Mutational analysis of a minibinder against a DUF4325 domain-containing protein

The binder covered a largely helical surface of a DUF4325 domain-containing protein from Nitrosomonadales, where hydrophobic side chains lay among arginines and beside a short stretch of strand and loop. The starting design, a 65-residue minibinder, addressed this surface with two helices.

Target sequence: MFTYQIKIADSDLASRQAAALLCAQIERRVLAGEKVAIDLSAVFSISESYADELFGVLALRYGLEWLTDHVALHNLKPFVFRAIADAIRQRLSSRSPSTPDIALLAARKALKQRQSRNI

Starting binder sequence: MSEEEEEERELEALIAIAMWFAKQILAEIMRTGKRSPREIREMMQEFIEEFARMYREFRRERRRR

All structures and effects were computed, and none was confirmed by experiment. Each variant was built on and compared with the best design so far, termed the template.

1. F21M replaced a phenylalanine in binder helix 1 that rested against target F81. Its predicted effect on binding, judged against the starting design, was an improvement, and it entered the template. Methionine kept the F81 contact and also reached target A85, while binder L11, E12 and A13 gained contacts with target L111, R108 and L92, respectively. The flexible side chain probably let the helix settle better than the rigid ring had.

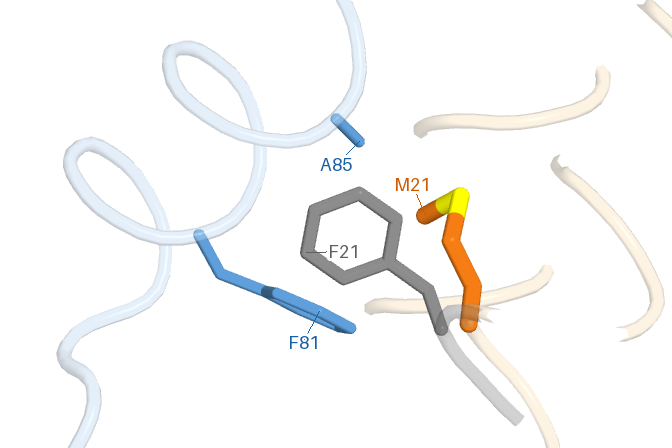
F21M beside target F81 and A85, with the old binder laid onto the new pose, the old side chain gray, the new one orange and target residues blue. In every panel, a dashed line is a polar contact in that particular model; a bond that most other predictions lack is treated as absent in the text.

2. Q24M altered a helix 1 glutamine that also touched target F81. For this variant, the modelled strength of binding persisted, and the template was unchanged. Methionine added a contact with target L73, but binder L11 and I15 lost theirs with target L111 and A107, which may have offset the gain.

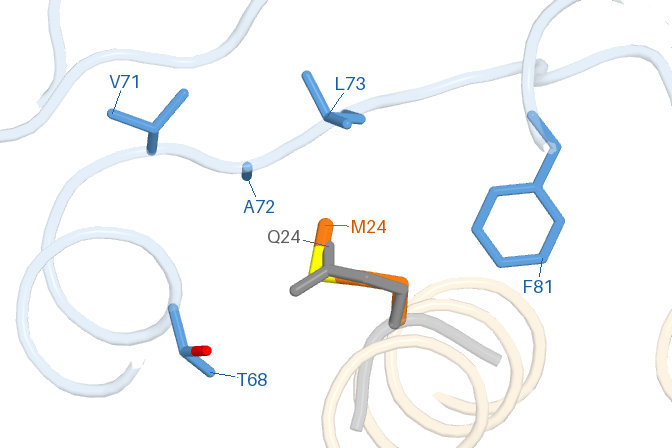
Q24M among target T68, L73 and F81.

3. R9L+E10G changed the early part of helix 1, where R9 lay against target R95 and hydrogen-bonded to its backbone, and E10 grazed target S93. Compared with the template, the pair was predicted to reduce affinity and was dropped. L9 only brushed target S93 and R95, and G10 made no lasting contact. Lost packing or the low helix propensity of glycine could have been responsible, but the mutations were not separated.

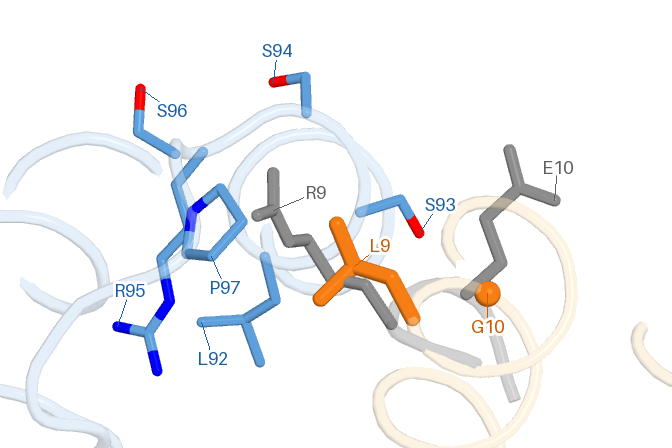
R9L+E10G near the target segment from L92 to P97.

4. L11G+E28Q removed a leucine that touched target L111 and neutralized a glutamate, farther along helix 1, that hydrogen-bonded to the backbone of target loop residue N75. The computed effect on binding was a large reduction, and neither mutation was kept. G11 had no stable partner, Q28 bonded to the backbone of target L76 instead, and binder E12 lost its salt bridge to target R108. The helix may have been loosened at both ends.

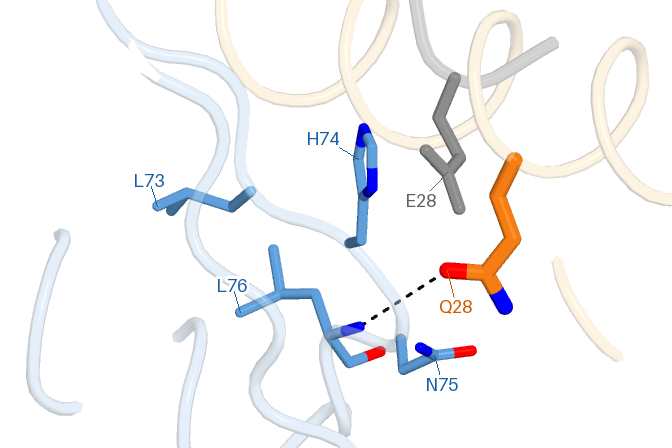
E28Q beside target L73, H74, N75 and L76.

5. E12R reversed the charge of the helix 1 glutamate paired with target R108. The predicted strength of binding held, and the template retained E12. Arginine gave up the salt bridge and only skimmed target L104, suggesting that the ion pair was dispensable or that new contacts elsewhere, such as binder W20 with target I84, compensated.

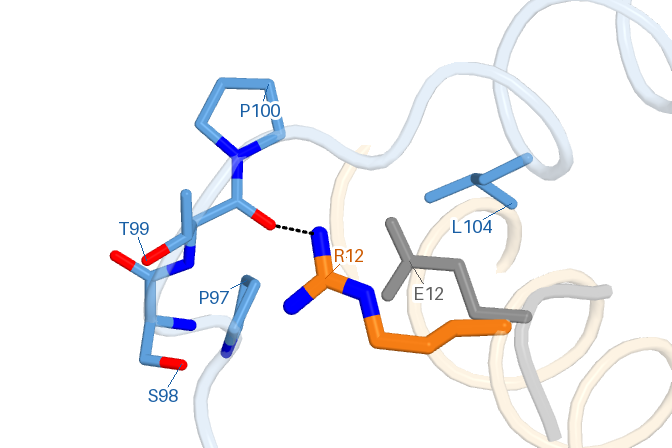
E12R near target P97, P100 and L104, with the old binder laid onto the new pose.

6. E28L put a hydrophobic residue in place of the glutamate bonded to the target N75 backbone. It was predicted to reduce affinity sharply and was discarded. Leucine found no steady contact, the binder shifted, and its A13 left target L92 and S93. Because a leucine side chain cannot form hydrogen bonds, this single mutation suggested that the polar link to the loop helped to position the whole helix.

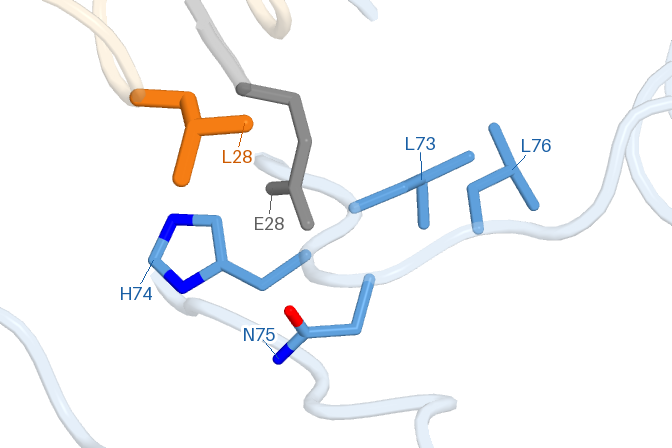
E28L beside the target segment from L73 to L76.

7. I17V+K23R shortened a helix 1 isoleucine set against target A85, I88 and R89, and replaced a lysine that scarcely reached target T68. The predicted effect on binding was an improvement, and both mutations joined F21M in the template. Valine kept the same partners, arginine lay against T68, and binder W20 gained target L67 and I84, although the bond from binder R9 to target R95 disappeared. A smaller central residue may have allowed closer seating, or the longer arginine a better reach; neither could be credited alone.

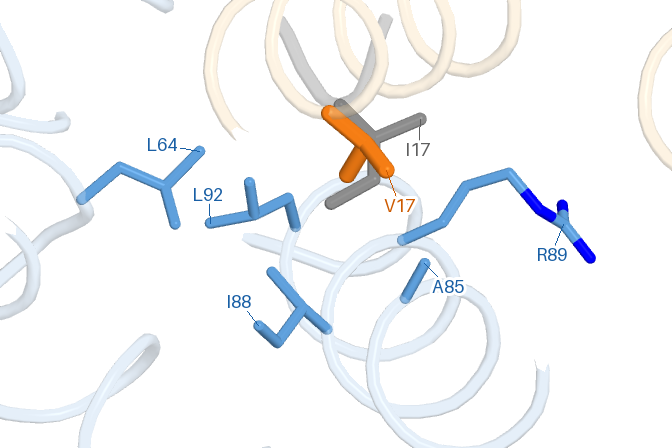
I17V among target L64, A85, I88, R89 and L92.

8. E12Q+A13F changed neighbors in helix 1: E12 touched target L111 and formed a salt bridge with R108, while A13 sat against target L92 and S93. The expected strength of binding shrank greatly, and the template stood. The binder could not be placed reliably, so no new contacts could be assigned. Since position 12 had tolerated arginine, crowding by the phenylalanine ring was the likelier cause.

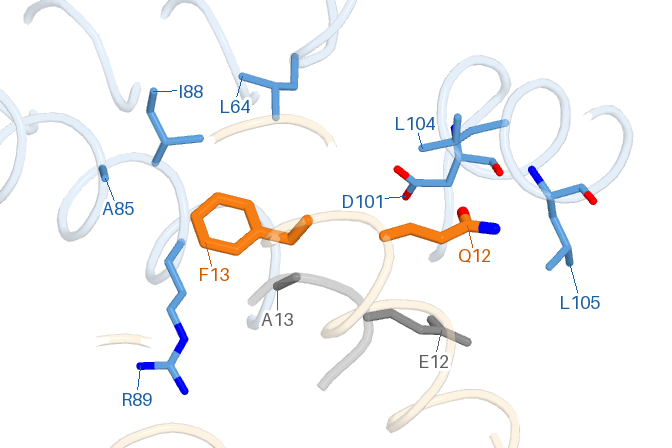
E12Q+A13F with target residues including I88, R89, D101 and L104.

9. E28K+R31S replaced two residues late in helix 1, each of which touched target H74 and hydrogen-bonded to N75. The pair was predicted to lower affinity and was not adopted. Neither new residue held a contact with the target. The result was consistent with a need for polar attachment to this strand and loop, though the share of each mutation was unresolved.

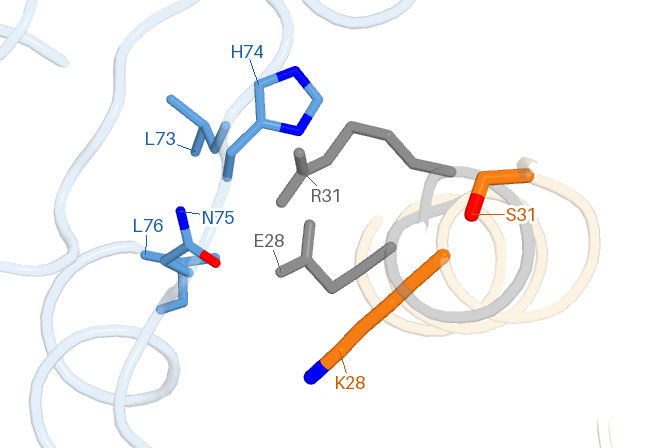
E28K+R31S beside target L73, H74, N75 and L76.

10. Q24E introduced a negative charge at the glutamine lying against target F81. Its modelled effect on binding was a reduction, so Q24 stayed. Glutamate still touched F81, while binder W20 lost target L67. As the two side chains are nearly the same shape, the penalty probably came from placing a charge against a hydrophobic patch.

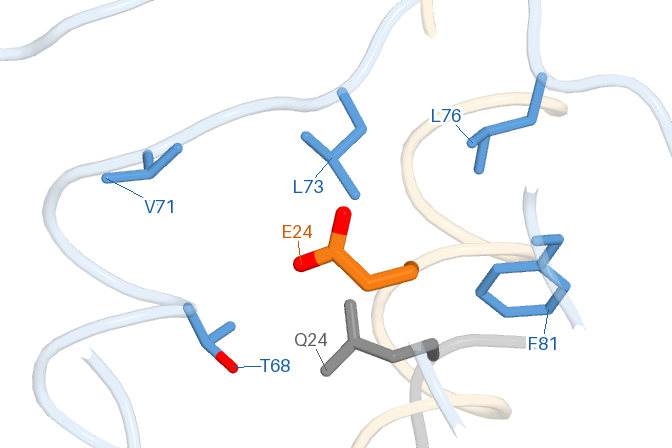
Q24E among target V71, L73, L76 and F81.

11. Q24L placed a branched hydrophobic residue at the same site beside target F81. The computed strength of binding was about the same, and the template was left as it was. Leucine also reached target L73, and binder R23 formed a salt bridge with target D69, but binder M21 and I25 lost contact with target A85 and F81. As with methionine, added local packing appeared to be traded against contacts elsewhere.

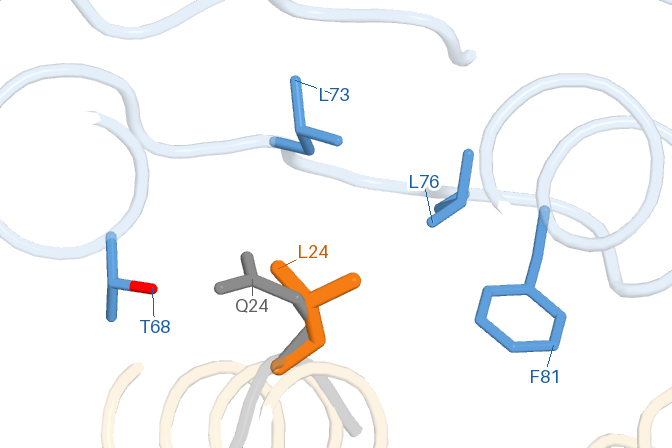
Q24L among target T68, L73, L76 and F81.

12. A16V+E28S enlarged a helix 1 alanine facing target A103 and L104, and shortened the glutamate that engaged target H74 and N75. The combination was predicted to reduce affinity greatly and was set aside. The binder moved, V16 exchanged target A103 for L64, and S28 had no persistent contact. The shift resembled that of E28L and pointed to loss of the loop attachment, although extra bulk at position 16 may have contributed.

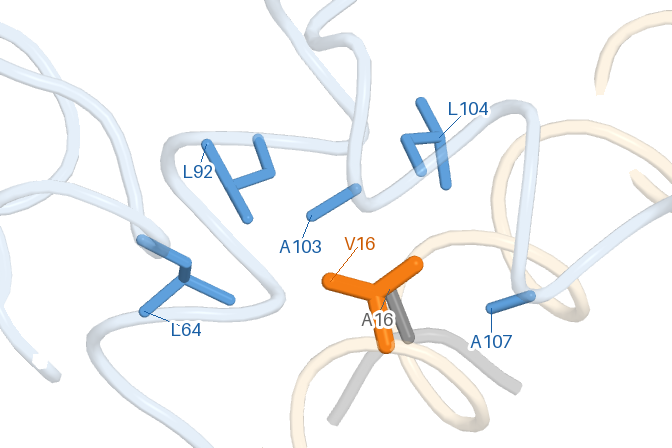
A16V among target L64, A103, L104 and A107.

13. M21I replaced the methionine that spanned target F81 and A85. The predicted effect on binding was a reduction, and methionine was retained. Isoleucine touched the same residues, but binder W20 and M54 both lost contact with target A85. Like the original phenylalanine, the stiffer, beta-branched side chain may have adapted less well to this site.

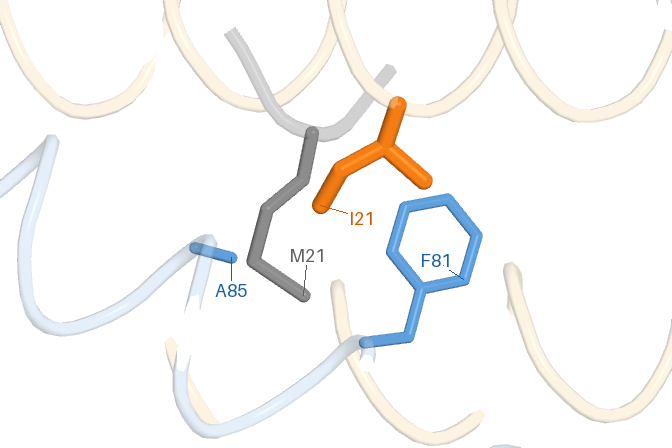
M21I beside target F81 and A85.

14. M54I made the same substitution in helix 2, at a methionine that touched target A85, D86 and R89. For this variant, the modelled strength of binding grew, and M54I was added to the template. Isoleucine lay against target R82 instead, and binder E61 gained a salt bridge with target R89. Withdrawing the long methionine may have freed that arginine to pair with the glutamate.

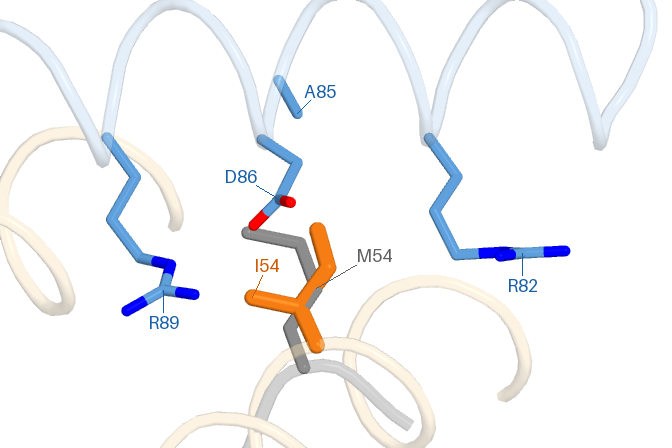
M54I among target R82, A85, D86 and R89.

15. A13I enlarged the helix 1 alanine next to target L92 and S93. Compared with the template, it was predicted to weaken affinity markedly and was not kept. Isoleucine touched target R89 and L92, while binder V17 lost target I88 and the salt bridge from binder E61 to R89 broke. The larger side chain probably acted as a wedge where the helices approached closely, in keeping with the variant containing A13F.

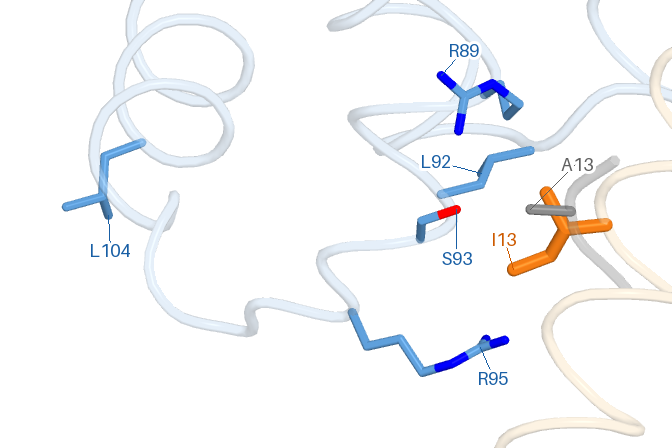
A13I near target R89, L92, S93, R95 and L104.

16. A13I+Q24M combined mutations at the alanine facing target L92 and S93 and the glutamine facing target F81. The computed effect on binding was a large reduction, and the template was unchanged. Both residues kept their partners, with I13 adding target R89 and M24 adding target T68 and L73, but binder V17 again lost target I88. Since Q24M had been neutral earlier, bulk at position 13 was the probable cause.

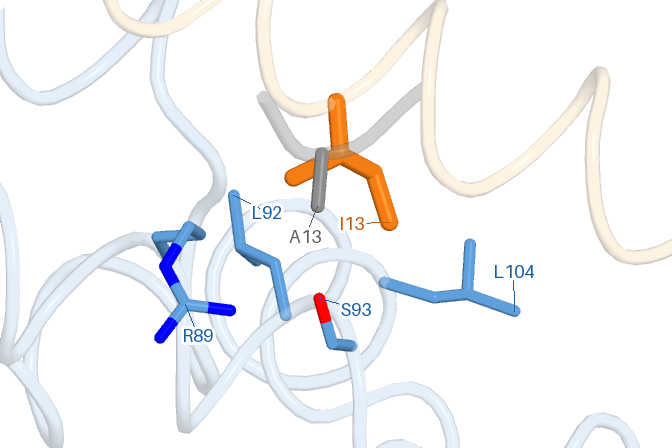
A13I beside target R89, L92, S93 and L104.

The best design overall was F21M+I17V+K23R+M54I. Its interface was modelled with confidence, and it was predicted to bind far better than the starting design.

Final binder sequence: MSEEEEEERELEALIAVAMWMARQILAEIMRTGKRSPREIREMMQEFIEEFARIYREFRRERRRR

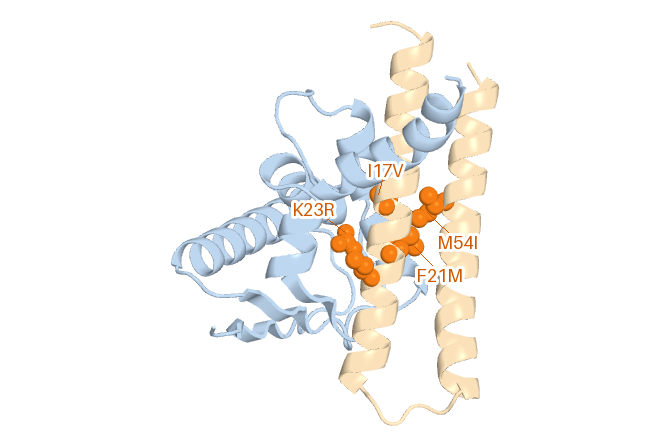
The whole final complex, with the target pale blue, the binder pale orange and side chains that differ from the start shown as orange spheres.

For this target, the predictions favored a hydrophobic center on binder helix 1. W20, which was never varied, lay among target L64, L73, F81, I84, A85 and I88, and a flexible methionine at position 21 served better than phenylalanine or isoleucine. V17 and R23 were favored as a pair, and position 13 suited a small alanine against target L92 and S93. At the edges, the predictions favored glutamate at binder position 28, bonded to target N75 alongside binder R31, and isoleucine at position 54, with binder E61 paired to target R89. Binder position 12 tolerated charge reversal, and position 24 accepted glutamine, methionine or leucine. The changes to avoid were bulk at position 13, negative charge at position 24 and loss of E28, and possibly also glycine early in helix 1, which was tested only alongside other mutations.